User: Which surface of the putative nitrogen regulatory IIA protein does this minibinder cover?

Target: MPLNDLMAAVSTRVLAAADRDSALRAAAGILACREAAEDALFHSLRERESVGSTAIGHGIAIPHGRSPTLQHPRGVLLRLQRPVDFGGSEPVDLVFAMAVPEHYTHQHLMLLSELAEIFSDAHVRDALRAAADGDALKRILDHPPRTPAP

Starting binder: MTFREEVAETMEIFKEVMEALRNELANSTSRARKKVLLTKLKAINGDLPFELYKVEKHIRRKAANGLSPDDPDN

Co-folded model of the target and the binder:
């Protein structure tokens, strides 16, 4: 399952960023690997952001890009120490950035849909904002609090 | 893949994903679930301009290189 692959390897950080591009650069640096260089990933993230904000409300943005060389999706959750303008209706302090293999089309949209669902849960957002550090962020993503079924 | 084929494939992928979410929305009785489904639909819909921008950019590269965007081999 592409979502399981993404989340099993997700990186998590608490950090400061002065603006949107700084947050995207920080995400690209963490997403970078042998197969995909930071500059290429940053350019891809910024290119997507330039055609419309990836902010989804509630202080969340999901920047995303493509890589011709990645074999599996990669993700990073940043909790920004201060909210940053991402071009949406409110500033953003939770940034989930991802890079996916270039040939992903349907799977890319399914990943975006699943991430939007995860971060739509107020219990998840509250836990992520209360986390002490990146390790706590990772534990929350591994075992997210659940809203009781009606 | 031709320009026309790239556009059609892009639109069909979005149509398929959007229709599945729309059907779930129509069948939902929960206000909270409907809000989540609307957030998912907005996130998916936000990608369509980017996918069309990529098709437009591809056409500009072909024109700059002297290639016809309507040639089936381009």
């Amino acid at each position: 399952m592409p979502l399981n692959d993404l989340m099993a390897a997700v990186s998590t950080r608490v950090l400061a960023a002065a603006d949107r591009d700084s947050a995207l650069r920080a995400a690209a640096g963490i997403l970078a690997c042998r197969e995909a260089a930071e500059d290429a990933l940053f350019h891809s993230l910024r290119e997507r952001e330039s055609v419309g904000s990836t902010a989804i409300g509630h202080g969340i943005a999901i920047p995303h890009g493509r890589s011709p060389t990645l074999q599996h999706p990669r993700g990073v959750l940043l909790r920004l120490q201060r909210p940053v303008d991402f071009g949406g209706s409110e500033p953003v302090d939770l940034v989930f950035a991802m890079a996916v293999p270039e040939h992903y089309t349907h799977q890319h949209l399914m990943l975006l849909s699943e991430l939007a669902e995860i971060f739509s849960d107020a219990h998840v957002r509250d836990a992520l904002r209360a986390a002490a550090d990146g390790d706590a962020l990772k534990r929350i993503l591994d075992h997210p609090p659940r809203t009781p079924a009606p | 893949m031709t320009f026309r084929e790239e556009v059609a494939e892009t639109m069909e992928i979005f149509k398929e994903v959007m229709e599945a979410l729309r059907n779930e929305l129509a069948n939902s009785t929960s206000r909270a679930r409907k809000k989540v489904l609307l957030t998912k639909l907005k996130a998916i819909n936000g990608d369509l301009p980017f996918e069309l921008y990529k098709v437009e950019k591809h056409i500009r590269r072909k024109a700059a290189n002297g290639l016809s965007p309507d040639d089936p081999d381009n």

Advisor: The binder's first helix rests on the target helix bearing Thr105 and Leu109. Its second stretches from target Glu117, past Ile56 and His64, to Glu47, Arg48 and Val51. All structures and binding effects here are predictions, not laboratory measurements.

User: Each round alters the best design so far. If I introduce arginine 22 to glutamate and glycine 46 to alanine into the starting binder, does binding go down?

Advisor: No, predicted binding goes up, and both carry forward. Position 22, in the first helix, makes no steady target contact either way. Position 46, in the second, keeps its backbone hydrogen bond to target Arg48. Alanine may stabilize the helix, but the contacts don't explain the gain.

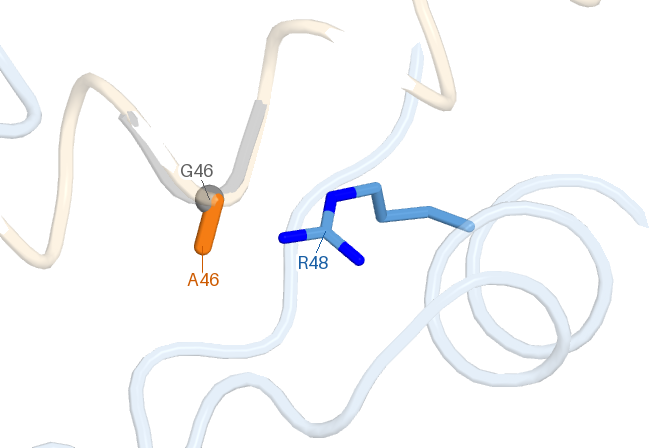
Glycine 46 to alanine beside target Arg48, with the old side chain gray, the new orange and target residues blue. Throughout, dashed lines are the polar contacts of just the one model drawn; some don't hold up in repeat predictions, and the text doesn't count them.

User: Do leucine 21 to isoleucine and lysine 35 to alanine weaken the interaction?

Advisor: No, the modelled interaction tightens, so both stay. Position 21 still only grazes target Ser113, and position 35 has no lasting contact before or after, leaving the cause unclear.

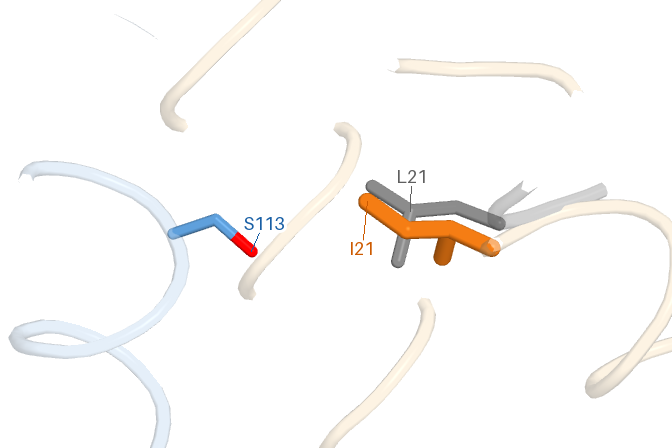
Leucine 21 to isoleucine near target Ser113.

User: Can I order lysine 40 to serine with lysine 57 to arginine without worrying about losing binding?

Advisor: No, predicted binding drops sharply. In the second helix, Lys40 packs against target Ser113 and Glu117, forming a salt bridge with the latter. Serine reaches only Ser113, hydrogen bonding to its backbone. Arg57 preserves the bridge to target Glu47, so position 40 is the likelier cause.

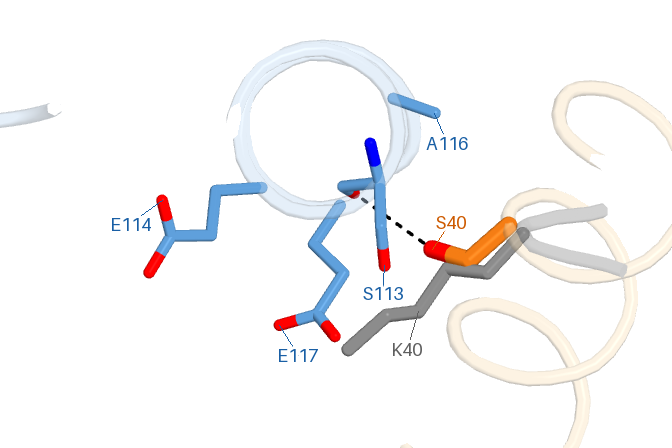
Lysine 40 to serine near target Ser113 and Glu117.

User: Do isoleucine 21 to methionine and valine 36 to isoleucine push affinity up or down?

Advisor: Far down, by prediction. Met21 merely brushes target Met110 as well as Ser113. Val36 lies against target Glu117 and Ser120, whereas isoleucine loses Ser120. Extra bulk may fit poorly at either position.

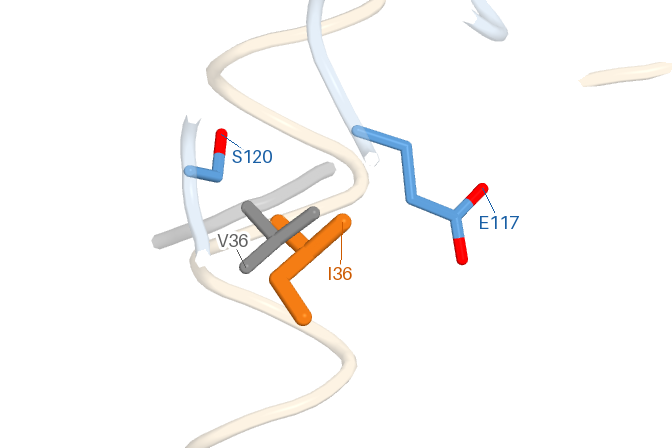
Valine 36 to isoleucine near target Glu117 and Ser120.

User: Do arginine 33 to tyrosine and lysine 40 to glutamate leave binding intact?

Advisor: No, predicted binding is badly impaired. Both original residues form salt bridges with target Glu117, and the variant cannot be placed reliably. Removing both positive charges and adding a negative one plausibly turns attraction into repulsion.

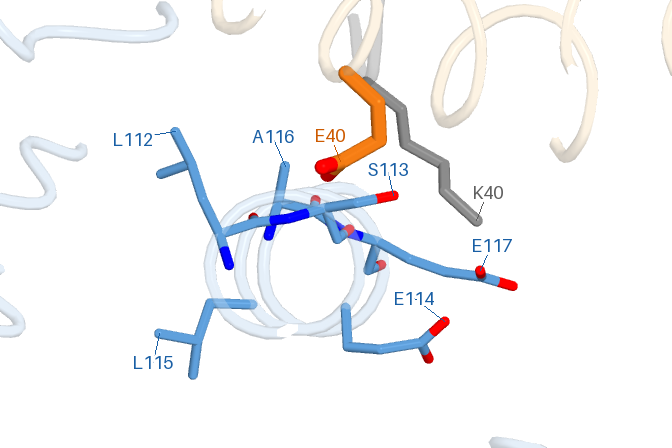
Lysine 40 to glutamate, laid onto the earlier design's pose, near target Ser113 and Glu117.

User: If I introduce aspartate 47 to glutamate and leucine 52 to lysine, does binding go down?

Advisor: No, it is predicted to rise, and both carry forward. Binder Glu47 keeps aspartate's salt bridge to target Arg48 and hydrogen bond to His64, while its longer chain also packs against Leu109 and Leu112, which may help. Position 52 makes no steady contact either way. Binder Thr10 and Tyr53 gain target Thr105 and Val51 respectively, though binder Glu51 loses its bridge to target Arg66.

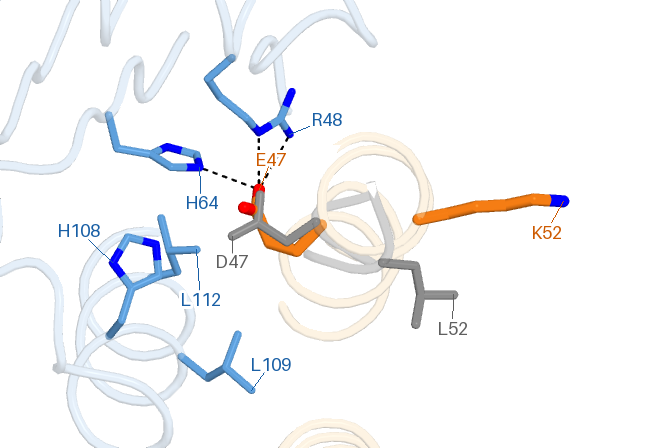
Aspartate 47 to glutamate and leucine 52 to lysine, with target Arg48, His64, Leu109 and Leu112.

User: Do isoleucine 44 to tyrosine and alanine 46 to aspartate weaken the interaction?

Advisor: Yes, greatly, in the prediction. Tyr44 keeps isoleucine's contact with target Leu109, adding a hydrogen bond to its backbone and packing on Ser113. Asp46 still bonds to target Arg48 through its backbone. Binder Glu47 and Glu51 gain hydrogen bonds to target His108, but the first helix loses target Thr105, suggesting that the ring shifts the binder.

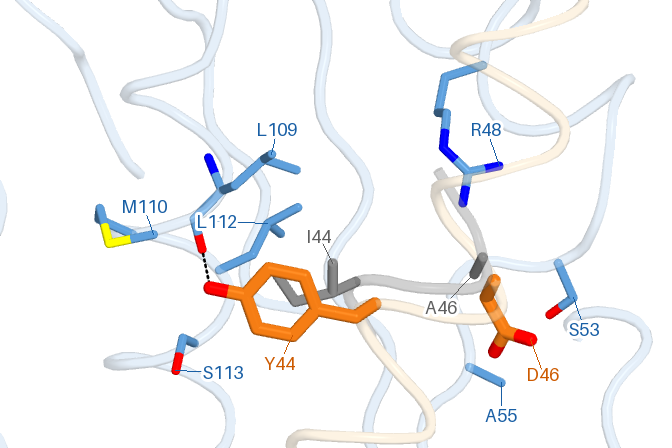
Isoleucine 44 to tyrosine and alanine 46 to aspartate, with target Arg48, Leu109 and Ser113.

User: Can I safely order isoleucine 21 to leucine with leucine 37 to isoleucine?

Advisor: Yes, predicted binding holds steady, though neither is adopted. Position 21 still skims target Ser113, and neither residue at 37 settles against the target. These similar hydrophobic side chains seem interchangeable here.

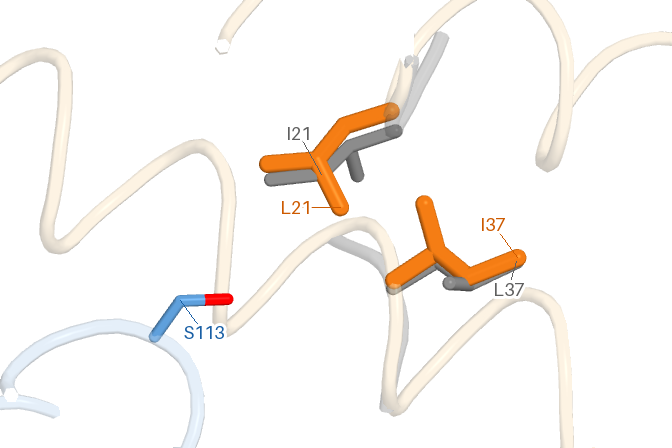
Isoleucine 21 to leucine and leucine 37 to isoleucine, with target Ser113.

User: Which way do isoleucine 44 to alanine and phenylalanine 50 to tyrosine push affinity?

Advisor: Steeply down, as modelled. Ala44 hardly reaches target Leu109, and binder Val17 loses target Met110. Tyr50 keeps phenylalanine's contacts with target Glu47, Arg48 and Val51. Lost hydrophobic packing is a plausible cause, though the new hydroxyl could contribute.

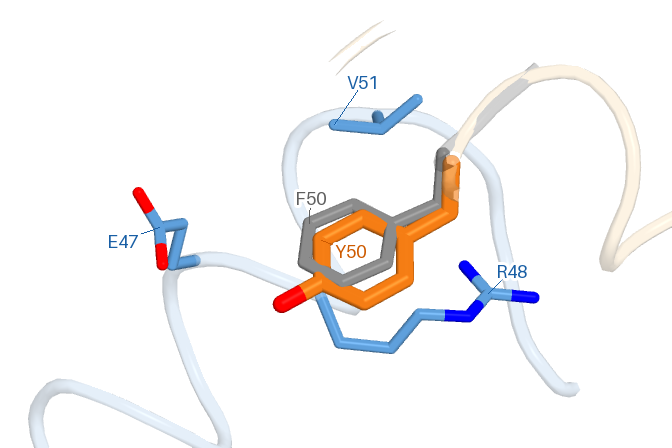
Phenylalanine 50 to tyrosine against target Glu47, Arg48 and Val51.

User: Do valine 36 to threonine and lysine 42 to glutamine leave binding intact?

Advisor: Yes, predicted binding is essentially untouched, and the best design so far stands. Threonine, shaped like valine, retains target Glu117 and Ser120. Gln42 trades lysine's packing on target Ile56 for glancing contact with that loop, apparently at little cost.

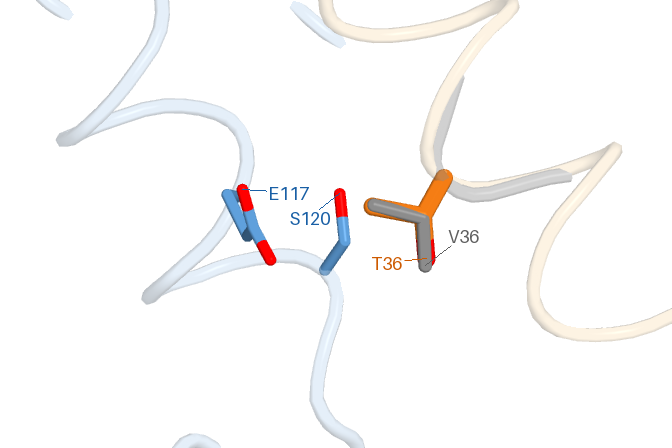
Valine 36 to threonine near target Glu117 and Ser120.

User: If I introduce phenylalanine 50 to methionine and tyrosine 53 to lysine, does binding go down?

Advisor: Yes, predicted binding drops. Met50 keeps the same target partners. Lys53 still touches target Val51 and replaces tyrosine's hydrogen bond and packing at target Glu47 with a salt bridge. Flexible chains may cover this helix less well than rings.

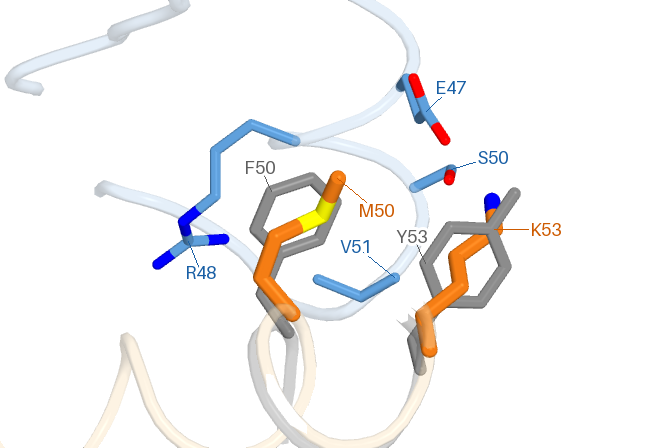
Phenylalanine 50 to methionine and tyrosine 53 to lysine, with target Glu47, Arg48 and Val51.

User: Do lysine 40 to threonine and tyrosine 53 to arginine weaken the interaction?

Advisor: Yes, the computed interaction is much weaker. Thr40 keeps target Ser113 but loses Glu117, and Arg53 keeps target Val51 but loses Glu47. The first helix also sheds contacts. Binder Glu51 regains target Arg66, which seemingly cannot compensate.

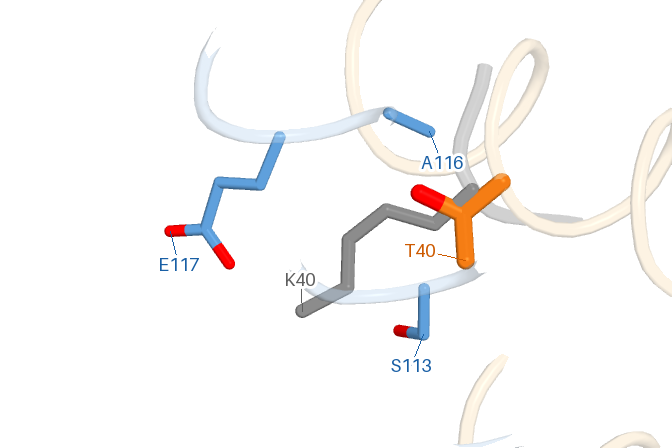
Lysine 40 to threonine near target Ser113 and Glu117.

User: Can I order phenylalanine 50 to glutamate with tyrosine 53 to asparagine without losing binding?

Advisor: No, expect a large drop. The rings cover target Glu47, Arg48 and Val51, whereas Glu50 scarcely meets Val51 and Asn53 has no steady partner. These smaller polar residues probably leave that patch uncovered.

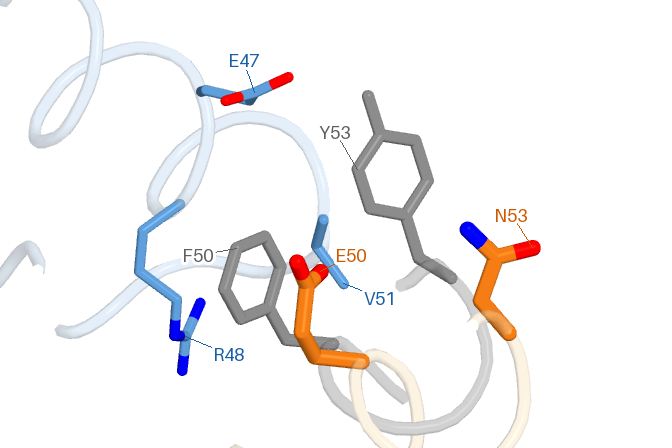
Phenylalanine 50 to glutamate and tyrosine 53 to asparagine, with target Glu47, Arg48 and Val51.

User: What is your opinion of alanine 46 to isoleucine with glutamate 47 to aspartate: affinity up or down?

Advisor: Down, the prediction says. Ile46 keeps the backbone bond to target Arg48 and adds Thr54. Asp47 holds target Arg48 and His64 and bonds to His108, but gives up Leu109 and Leu112. That lost packing, or a branched residue within the helix, could be responsible.

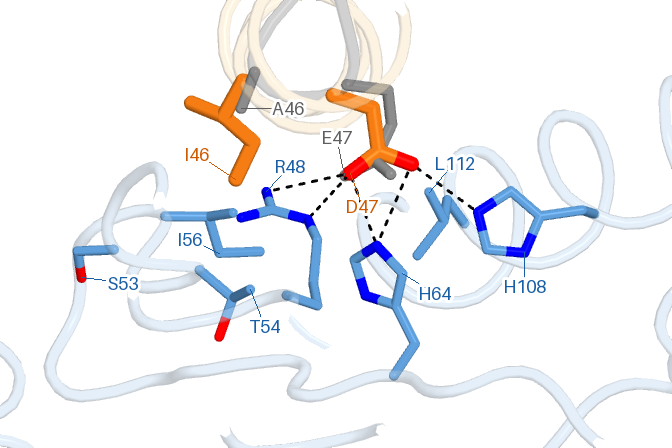
Alanine 46 to isoleucine and glutamate 47 to aspartate, with target Arg48, Thr54, His64 and Leu112.

User: Do threonine 39 to leucine and glutamate 47 to aspartate leave binding intact?

Advisor: Yes, predicted binding is about level, so neither is kept. Asp47 again loses the target leucines, and binder Ile44 slips off Leu109. Leu39, however, extends threonine's contact with target Ile56 to His58, Ala116 and Ser120. That may offset the losses, or aspartate may simply cost little.

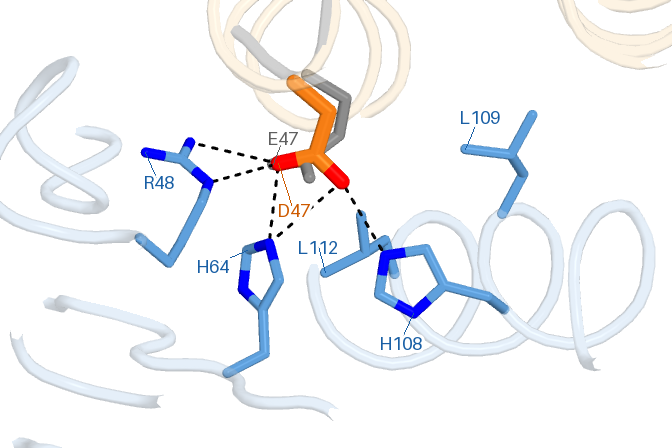
Glutamate 47 to aspartate among target Arg48, His64, His108, Leu109 and Leu112.

User: If I introduce lysine 40 to leucine and lysine 57 to alanine, does binding go down?

Advisor: Yes, predicted binding falls heavily. Leu40 packs against target Ser113, Ala116 and Glu117 but cannot form a salt bridge, and Ala57 loses the bridge to target Glu47. Packing alone apparently cannot replace these charges.

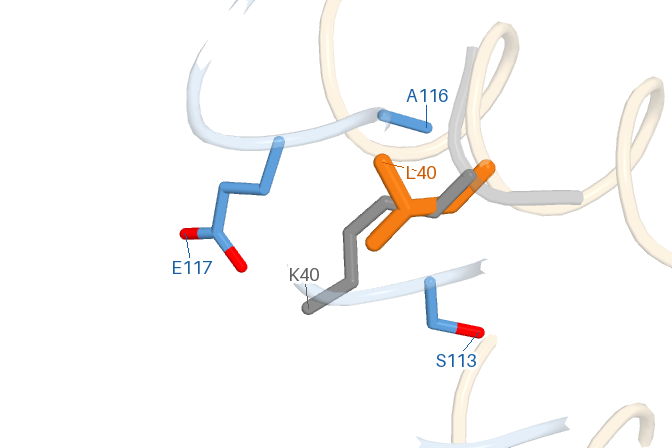
Lysine 40 to leucine near target Ser113, Ala116 and Glu117.

User: Do valine 17 to serine and tyrosine 53 to methionine weaken the interaction?

Advisor: Yes, the modelled interaction weakens. Val17 packs against target Leu109 and Met110, while serine only grazes Leu109, which binder Ile44 also loses. Met53 keeps tyrosine's packing but not its hydrogen bond to target Glu47. Either substitution could account for the decline.

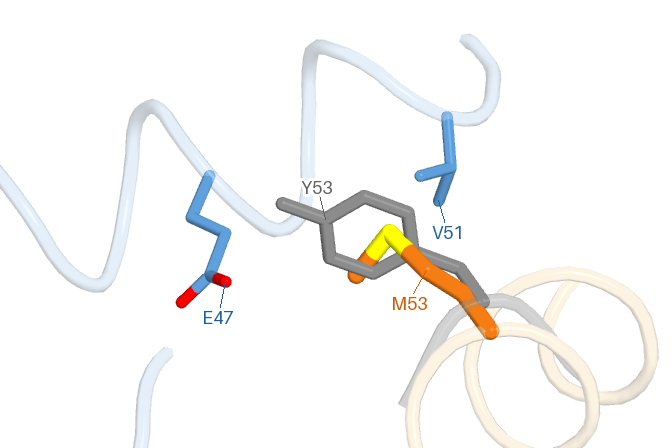
Tyrosine 53 to methionine against target Glu47 and Val51.

User: Can I order valine 17 to methionine with glutamate 47 to tyrosine without worry?

Advisor: No, predicted binding drops a long way. Met17 retains target Leu109 and Met110. Tyr47 packs against target His108 and both leucines and hydrogen bonds to Arg66, but abandons Arg48 and His64. Losing the acid's polar partners probably outweighs the new contacts.

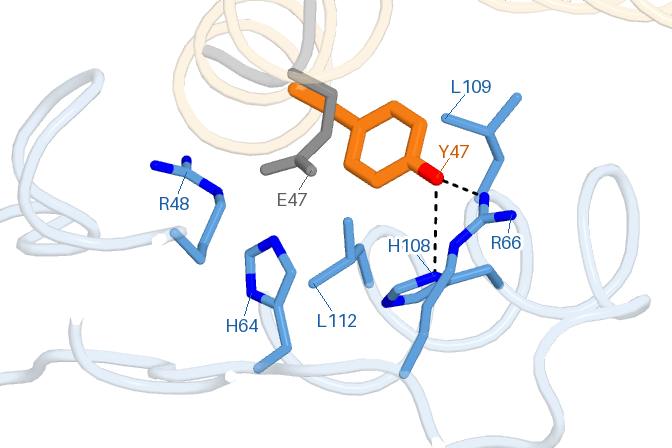
Glutamate 47 to tyrosine among target Arg48, His64, Arg66 and His108.

User: Which design is best overall?

Advisor: The one from round six, with Ile21, Glu22, Ala35, Ala46, Glu47 and Lys52. It has a confidently modelled interface and is predicted to bind far better than the start.

Final binder: MTFREEVAETMEIFKEVMEAIENELANSTSRARKAVLLTKLKAINAELPFEKYKVEKHIRRKAANGLSPDDPDN

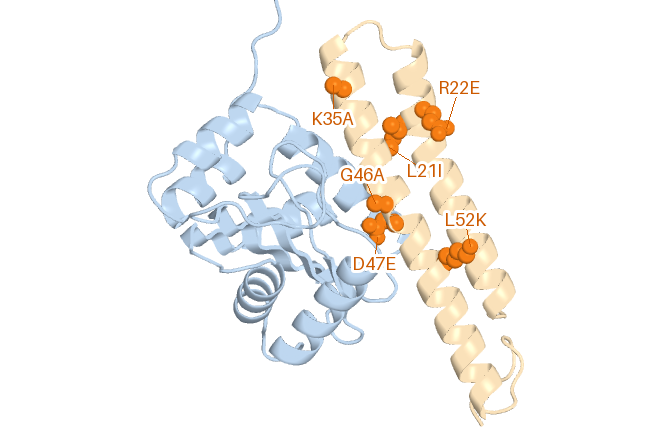
The final complex, with the target pale blue, the binder pale orange and substituted side chains as orange spheres.

User: What does this target want from a binder?

Advisor: Substitutions came in pairs, so individual roles are inferred. The predictions favor positive charges on binder Arg33 and Lys40 facing target Glu117, and on Lys57 facing target Glu47. They favor an acid at binder position 47 for target Arg48 and His64, perhaps best glutamate, which also reaches Leu109 and Leu112.

Around target Leu109, they favor retaining the binder's hydrophobic Phe14, Val17 and Ile44. Over target Val51, they favor the rings of Phe50 and Tyr53. Valine-sized residues suit binder position 36, and alanine suits 46. Avoid replacing Lys40, making position 44 much larger or smaller, exchanging the acid at 47 for a ring, or putting small polar residues at 50 and 53.